# Nanobody design against a gammaproteobacterial acyl carrier protein

An acidic surface is difficult to bind: its carboxylates and exposed backbone are well hydrated, and a binder must replace the water it displaces with suitable partners. The target here, an acyl carrier protein from Gammaproteobacteria, presents such a surface, where a helix runs into a loop rich in aspartate and glutamate. All structures and outcomes below are model predictions, untested by experiment.

Target sequence: MIKANDLWSLMAQADIDVEASEANTEKTFSELGLDSLDVFNFFVEVDTEYGVVVADDEFEALNTLEKVAQRINQSSAA

Starting nanobody (VHH): EVQLVESGGGLVQAGGSLRLSCVASGITIEDRPLAWYRQPPGNERDWVATIGRRRTNYADSVKGRFTVSRDNAKNTLYLQMNSLEPEDTATYYCWDHRNQIWGQGTLVTVSS

The two are predicted to dock like this:
């Protein structure tokens, strides 16, 4: 099981400049200041690390680190 | 042939300090995002800190006590740990996401 905090390393890989905190894991990527390229690059790193492919039409539903962590955990359970 | 080698672990009393090193070969650490993780005995590996190009991020549990730095000339990543607590007892690993490579780990034991 991964936690939302594990995903801050992927933000760094995508060269995204956001301060890590527990509260920020619950904010939307838009609230954190990510643009569409940032979000795309972040999900590339999710695929690299966890093998989870997130389609463009899922970005609105998976718009916080908490939700992305849940999605990753659901995929490993399958 | 990418390799990460951690060192500097040991036994330290609560309230003490310790500096861990991660020497890299096969990659250049300058401007490269690298992370520290730790695995407490019998538990899962937990994220500790990530040094990126523009920002170093820390887990809330270590903020203000741990500092990550790098020495590009020595191709070495450091983790300075201050105000250590028994809960910090773990094997500490450095991690390179790009190559999916862990170091061998270095054990830190914090006694009360």
């Amino acid at each position: 099981m991964i936690k939302a905090n594990d995903l801050w390393s992927l933000m760094a890989q995508a060269d995204i400049d956001v301060e890590a905190s527990e509260a920020n894991t619950e904010k939307t990527f838009s609230e954190l200041g990510l643009d569409s390229l940032d979000v795309f690059n972040f999900f590339v790193e999710v695929d690299t690390e966890y093998g989870v492919v997130v389609a463009d039409d899922e970005f609105e539903a998976l718009n916080t680190l908490e939700k992305v962590a849940q999605r990753i955990n659901q995929s490993s359970a399958a | 042939e990418v390799q990460l080698v951690e060192s500097g672990g040991g036994l330290v009393q609560a309230g003490g300090s310790l500096r861990l090193s991660c020497v890299a070969s096969g990659i250049t650490i300058e401007d490269r995002p690298l992370a520290w993780y730790r695995q407490p005995p019998g538990n899962e590996r937990d994220w500790v800190a990530t040094i990126g190009r523009r920002r170093t991020n820390y887990a809330d549990s270590v903020k203000g006590r741990f500092t990550v730095s790098r020495d590009n000339a020595k191709n070495t990543l450091y983790l300075q740990m201050n105000s250590l607590e028994p809960e910090d007892t773990a094997t500490y690993y450095c991690w390179d996401h790009r190559n999916q490579i862990w170091g061998q780990g270095t054990l830190v034991t914090v006694s009360s």

Numbering is sequential along each chain and follows no antibody scheme. All mutations are in the binder. Each variant is built on and compared with the reference, the best design so far, which is initially the starting nanobody.

## 1. p.Asn57Ile and p.Tyr58Asn

When p.Asn57Ile and p.Tyr58Asn are modeled, the complex is strongly destabilized. In CDR2, Asn57 hydrogen-bonds to the backbone of target Val18 and Ala20 and rests against Glu19, while Tyr58 only grazes Ala20. The variant has no reliable pose. Isoleucine's lack of a polar side-chain group is a plausible cause.

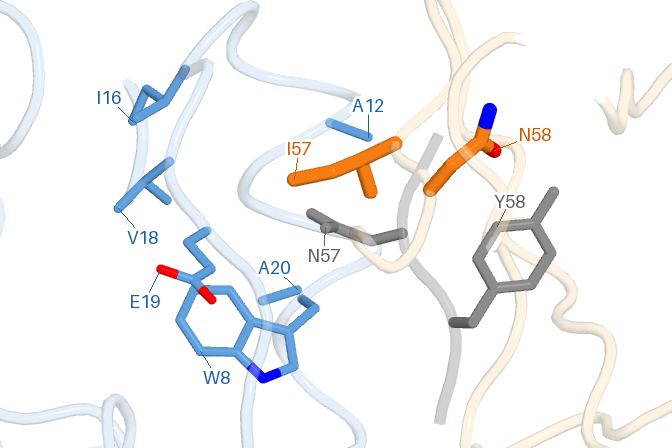
p.Asn57Ile and p.Tyr58Asn near target Val18, Glu19 and Ala20, with old side chains gray, new ones orange and target residues blue. Throughout, dashed lines are the polar contacts of just the one model drawn; some don't hold up in repeat predictions, and the text doesn't count them.

## 2. p.Arg54Asp and p.Asn57Asp

With p.Arg54Asp and p.Asn57Asp, the binder is predicted to bind far more loosely. Arg54, in CDR2, forms a salt bridge with target Asp15, hydrogen-bonds to its backbone and lies against Asp17. No dependable pose emerges, perhaps because both new carboxylates would face an already acidic loop.

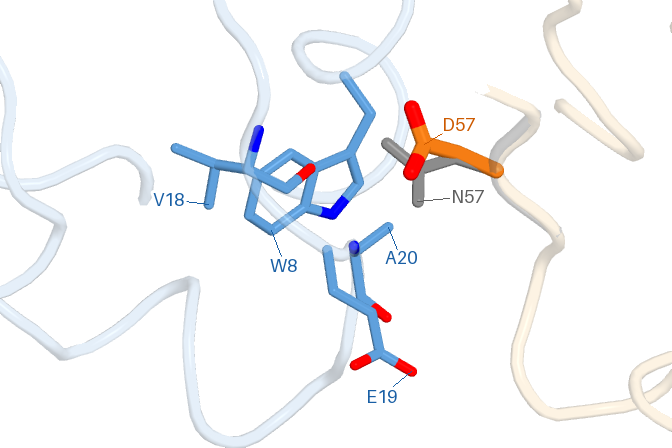
p.Asn57Asp overlaid on the reference pose, near target Val18, Glu19 and Ala20.

## 3. p.Arg55His and p.Tyr58Ser

The p.Arg55His and p.Tyr58Ser pair registers a steep fall in computed affinity. Arg55, also in CDR2, pairs with target Asp17 and lies along Val18 and Glu19. Histidine is shorter and mostly neutral, so it probably cannot do the same, although the model fails to place this variant and p.Tyr58Ser may contribute.

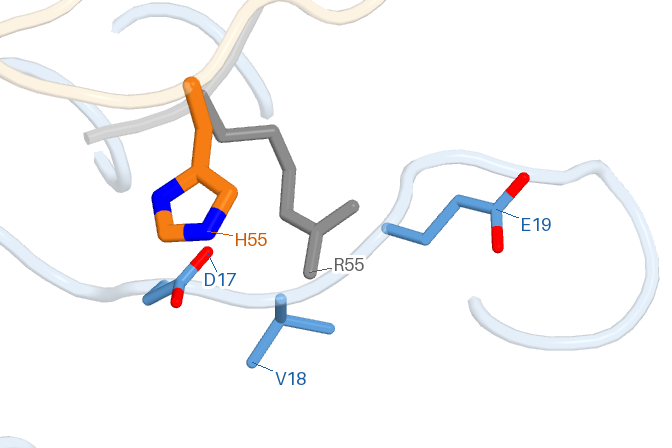
p.Arg55His overlaid on the reference pose, near target Asp17, Val18 and Glu19.

## 4. p.Arg54Gln and p.Asn57Tyr

Predicted affinity after p.Arg54Gln and p.Asn57Tyr is greatly reduced. Glutamine removes a charge facing target Asp15, and tyrosine puts a large ring where a small amide meets the target backbone. The binding geometry is unresolved, but crowding at position 57 is a reasonable suspicion.

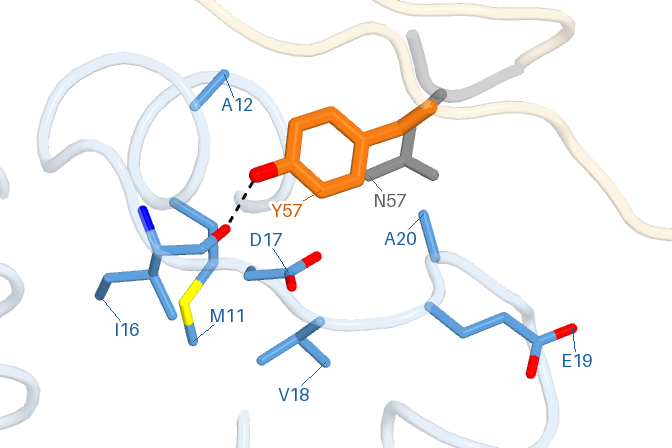
p.Asn57Tyr near target Val18, Glu19 and Ala20.

## 5. p.Thr50Glu and p.Arg55Met

For p.Thr50Glu with p.Arg55Met, we would expect much weaker binding than the reference's. Thr50, in CDR2, sits against target Ser9 and hydrogen-bonds to it. Glutamate may be too long for that spot, and methionine cannot form a salt bridge with target Asp17. No credible complex is found.

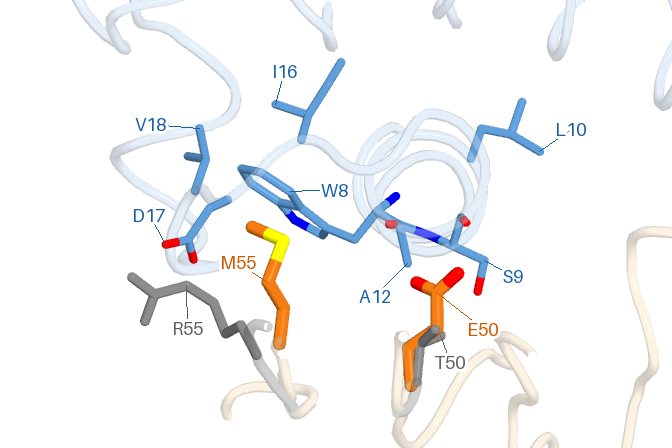
p.Thr50Glu and p.Arg55Met overlaid on the reference pose, near target Ser9, Asp17 and Val18.

## 6. p.Arg55Lys and p.His97Ile

Predicted affinity for p.Arg55Lys with p.His97Ile drops sharply. His97, in CDR3, touches target Leu10 and Gln13 and hydrogen-bonds to Glu45 and Glu49; isoleucine cannot make those bonds. Lysine keeps the charge at 55 but lacks arginine's broad guanidinium group. The pose is uncertain, and the two effects cannot be separated.

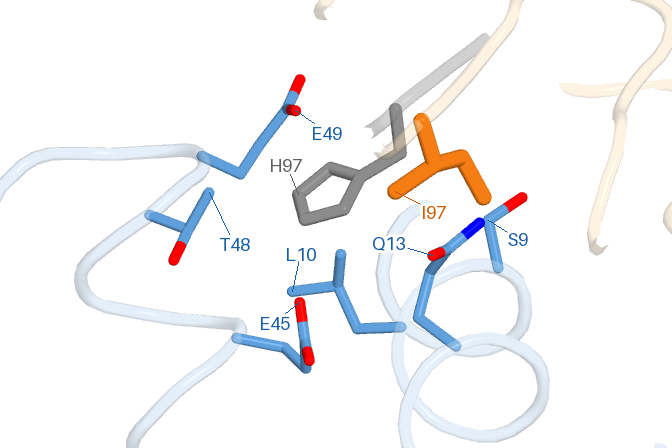
p.His97Ile overlaid on the reference pose, near target Leu10, Gln13, Glu45 and Glu49.

## 7. p.Pro33Thr and p.His97Lys

Modeling p.Pro33Thr with p.His97Lys leaves the complex severely destabilized. Pro33, in CDR1, rests on target Ala12 and Gln13. Lysine at 97 might seem suited to target Glu45 and Glu49, yet the variant has no trustworthy pose, and the known contacts do not explain why.

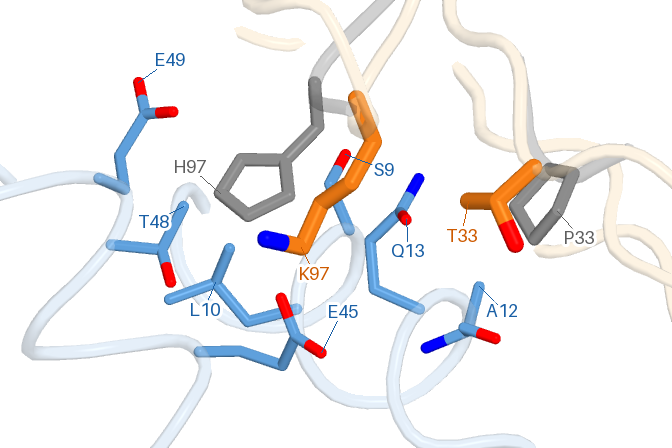
p.Pro33Thr and p.His97Lys overlaid on the reference pose, near target Ala12, Gln13, Glu45 and Glu49.

## 8. p.Pro33Ala and p.Arg54Lys

With p.Pro33Ala and p.Arg54Lys, the binder is predicted to bind more tightly. Ala33 keeps proline's contacts with target Ala12 and Gln13. Lys54 loses the salt bridge but still hydrogen-bonds to the backbone of target Asp15 and lies against Asp15 and Asp17.

In the binder's framework, Tyr37 gains a hydrogen bond to target Asp6 while Trp47 loses one to Ser9. This suggests a small shift in seating, though neither mutation can be credited alone. The variant becomes the reference.

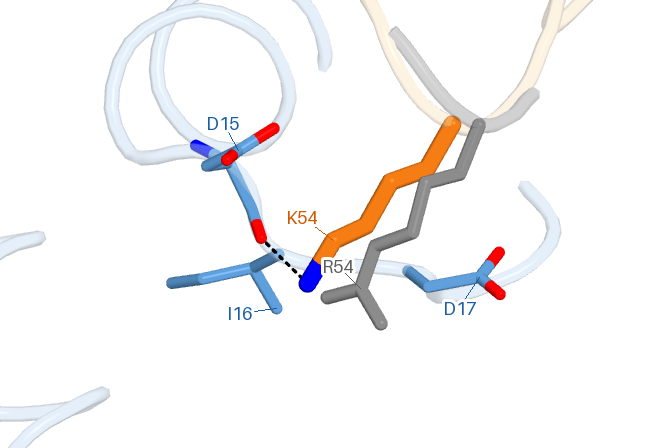
p.Arg54Lys near target Asp15, Ile16 and Asp17.

## 9. p.Lys54Ile and p.Arg55Ile

The p.Lys54Ile and p.Arg55Ile pair shows a large loss of computed affinity. Adjacent positive charges disappear from CDR2, and with them the groups that bond to the backbone of target Asp15 and the carboxylate of Asp17. The model cannot settle on a pose, and this variant alone does not show which loss matters.

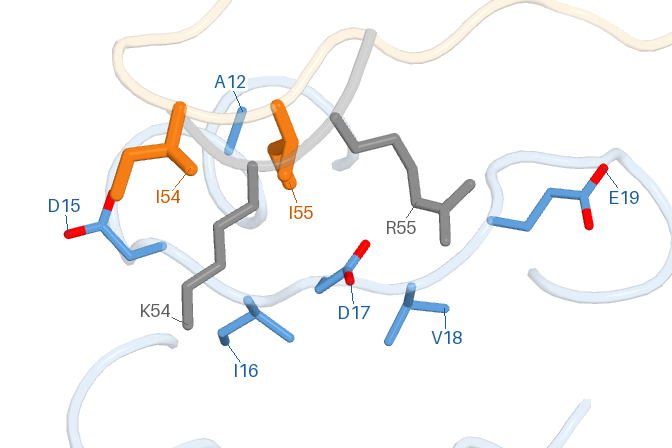
p.Lys54Ile and p.Arg55Ile near target Asp15, Asp17, Val18 and Glu19.

## 10. p.Ala35Asn and p.Asn57Tyr

Predicted affinity after p.Ala35Asn and p.Asn57Tyr is much reduced. Ala35, in CDR1, only brushes target Ser9, and asparagine adds bulk there. No reliable pose results. Tyr57 has now fared badly with different partners, which suggests that the ring fits poorly against the target's loop.

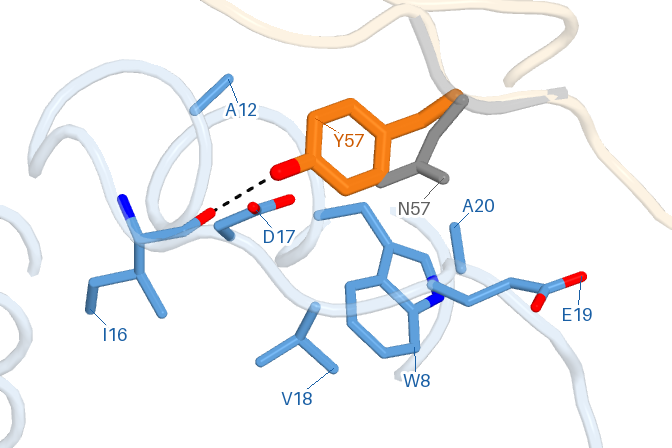
p.Asn57Tyr near target Trp8, Val18, Glu19 and Ala20.

## 11. p.Asn57His and p.Gln100Ala

For p.Asn57His with p.Gln100Ala, we would expect binding far below the reference's. Gln100, in CDR3, here hydrogen-bonds to the backbone of target Thr48 and touches Glu49, beyond alanine's reach. Histidine can hydrogen-bond, but its ring may not reproduce the geometry of Asn57. The variant's placement remains undetermined.

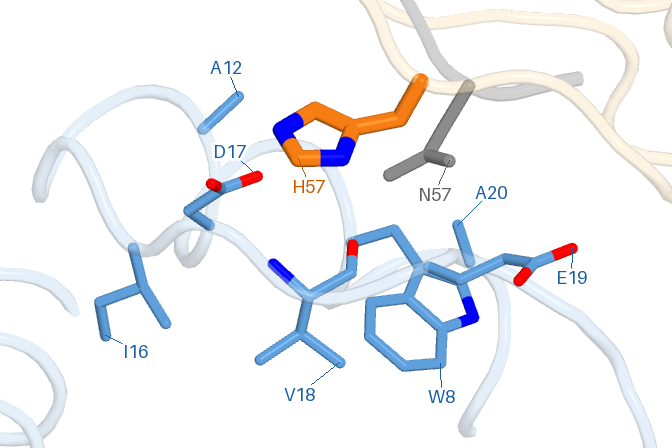
p.Asn57His near target Val18, Glu19 and Ala20.

## 12. p.Thr50Lys and p.Asn57Leu

Predicted affinity for p.Thr50Lys with p.Asn57Leu goes down steeply. Leucine resembles asparagine in size but offers the target backbone no side-chain hydrogen bonds. Lysine, like glutamate earlier, puts a long charged chain where Thr50 meets target Ser9. Either could explain the absence of a convincing pose.

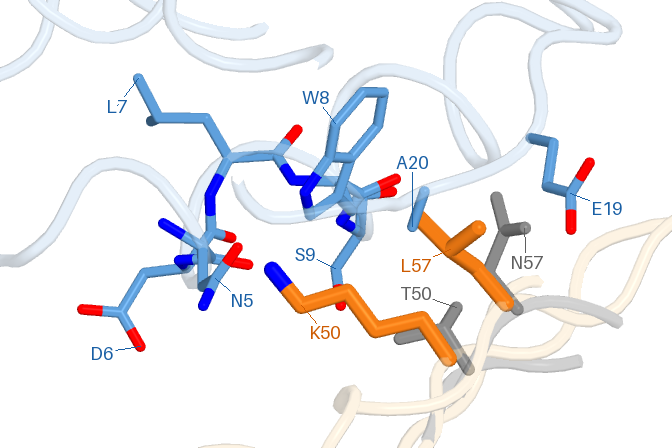
p.Thr50Lys and p.Asn57Leu overlaid on the reference pose, near target Ser9, Glu19 and Ala20.

## 13. p.Ala33Thr and p.Lys54Ile

When p.Ala33Thr and p.Lys54Ile are modeled, the complex is stabilized. Thr33 trades alanine's packing on target Ala12 and Gln13 for a hydrogen bond to Gln13. Ile54 gives up the backbone hydrogen bond but still lies against target Asp15 and Asp17. Both mutations enter the reference.

Position 54 evidently needs no charge, which points to p.Arg55Ile as the problem in variant 9. Likewise, the tolerance of Thr33 casts suspicion on p.His97Lys in variant 7.

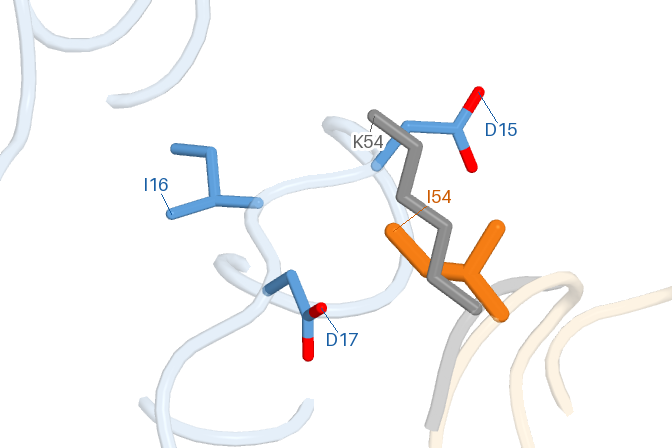
p.Lys54Ile near target Asp15, Ile16 and Asp17.

## 14. p.Asn57Gln and p.His97Ile

With p.Asn57Gln and p.His97Ile, the binder is predicted to bind more loosely. Gln57 preserves the hydrogen bonds to the backbone of target Val18 and Ala20. His97 only skims the target in this reference, whereas Ile97 packs against target Ser9, Leu10 and Glu49.

These contacts do not explain the decline, and the variant is not kept. Its pose does survive, which suggests that an amide matters at 57 and that Ile97 alone does not account for variant 6.

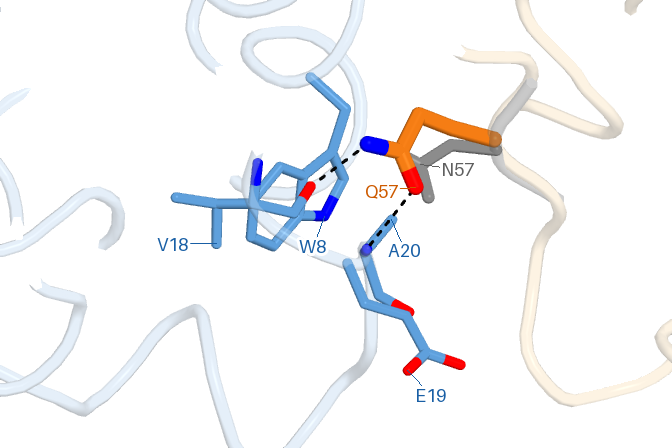
p.Asn57Gln near target Val18, Glu19 and Ala20.

## 15. p.Arg53Thr and p.Arg55Asn

The p.Arg53Thr and p.Arg55Asn pair brings a major drop in computed affinity. Arg53 and Arg55 form CDR2's salt bridges with target Asp15 and Asp17, respectively. Short neutral replacements probably leave both carboxylates without partners, and no well-defined complex is obtained.

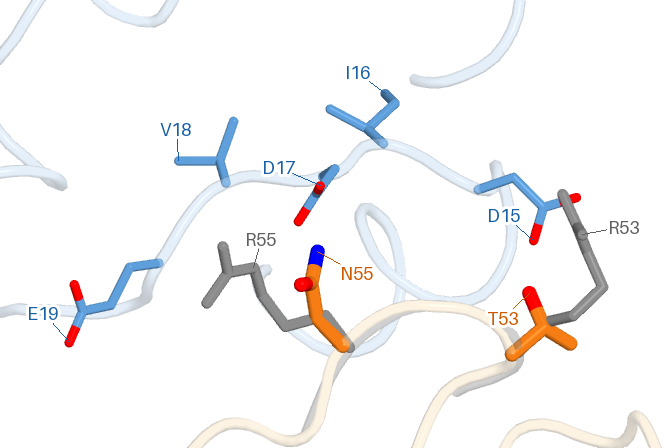
p.Arg53Thr and p.Arg55Asn overlaid on the reference pose, near target Asp15, Asp17 and Glu19.

## 16. p.His97Leu and p.Gln100Ala

Predicted affinity after p.His97Leu and p.Gln100Ala is improved. Leu97 replaces histidine's glancing contacts with packing against target Ser9, Gln13 and Glu49, and binder Thr33 now rests on Ser9 too. Ala100 loses the hydrogen bond to target Glu49 and makes no lasting contact.

Closer packing plausibly outweighs that bond, although the mutations are not tested separately. The tolerance of Ala100 also implicates His57 in variant 11. This variant becomes the reference.

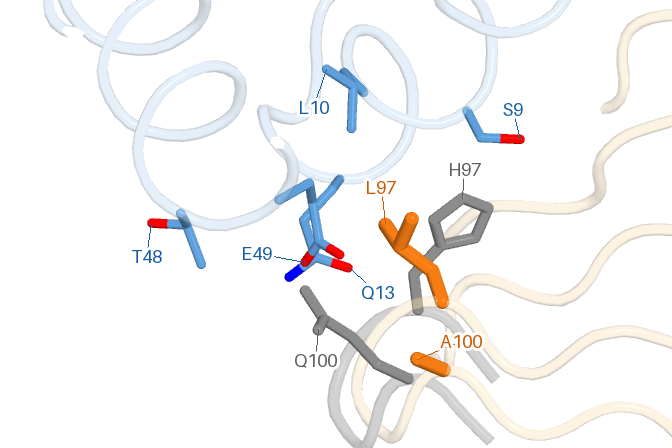
p.His97Leu and p.Gln100Ala near target Ser9, Gln13 and Glu49.

## 17. p.Thr33Pro and p.Asn57His

For p.Thr33Pro with p.Asn57His, we would expect much weaker binding than the reference's. Proline removes the hydroxyl that bonds to target Gln13, and histidine again displaces the amide facing the target's loop. No pose is reliable. Since the starting design accommodates Pro33, His57 is the likelier cause.

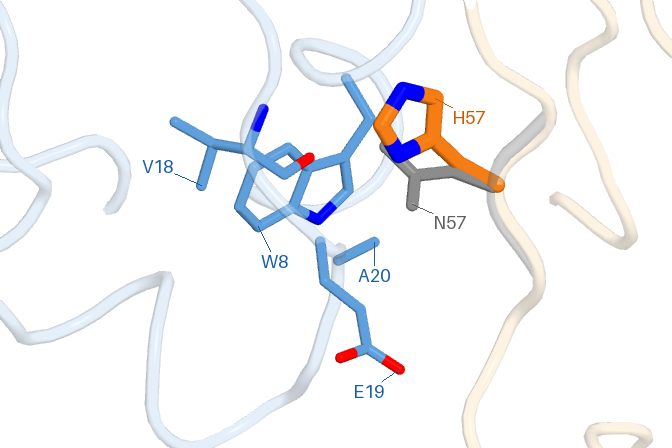
p.Asn57His overlaid on the reference pose, near target Val18, Glu19 and Ala20.

## 18. p.Ile54Tyr and p.Leu97Phe

Predicted affinity for p.Ile54Tyr with p.Leu97Phe falls heavily. Aromatic rings replace the aliphatic side chains lying against target Asp15 and Asp17 (position 54) and Ser9, Gln13 and Glu49 (position 97). Either ring may be too bulky, but with no secure pose this remains an inference.

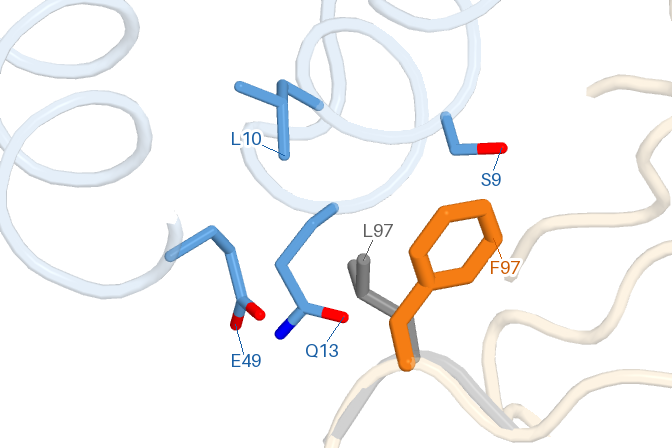
p.Leu97Phe overlaid on the reference pose, near target Ser9, Gln13 and Glu49.

## What the target asks of a binder

Variant 16 is the best design overall, with a confidently modeled interface and far stronger predicted binding than the start. Its net changes are p.Pro33Thr, p.Arg54Ile, p.His97Leu and p.Gln100Ala.

Final sequence: EVQLVESGGGLVQAGGSLRLSCVASGITIEDRTLAWYRQPPGNERDWVATIGRIRTNYADSVKGRFTVSRDNAKNTLYLQMNSLEPEDTATYYCWDLRNAIWGQGTLVTVSS

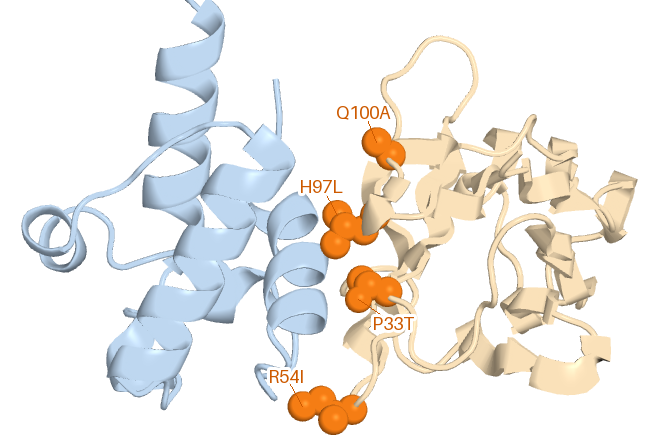
The final complex, with the target pale blue, the binder pale orange and side chains that differ from the start as orange spheres.

Along the target's acidic loop, the predictions favor binder Arg53 facing Asp15, Arg55 facing Asp17, and the small amide of Asn57 against the backbone of Val18 and Ala20. Every variant that alters 55 or 57 fares worse. Position 54 accepts a nonpolar isoleucine, so proximity to a carboxylate does not always call for a positive charge.

Against the target's helices, the predictions favor compact side chains: binder Thr33 bonding to Gln13, Thr50 bonding to Ser9, and Leu97 packing on Ser9, Gln13 and Glu49. Position 100 needs no steady contact.

The remaining contacts come from binder framework residues that no variant changes. Trp47 packs on target Asn5, Trp8 and Ala20, Tyr37 bonds to Asp6, Asp46 pairs with Lys3, Lys63 pairs with Glu19, and Asp60 bonds to the backbone of Glu22.

The predictions argue against carboxylates facing the acidic loop, long charged side chains at 50, lysine at 97, and aromatic rings at 54, 57 or 97. Because all mutations come in pairs, these warnings are firmest where a position recurs with different partners, as 55 and 57 do.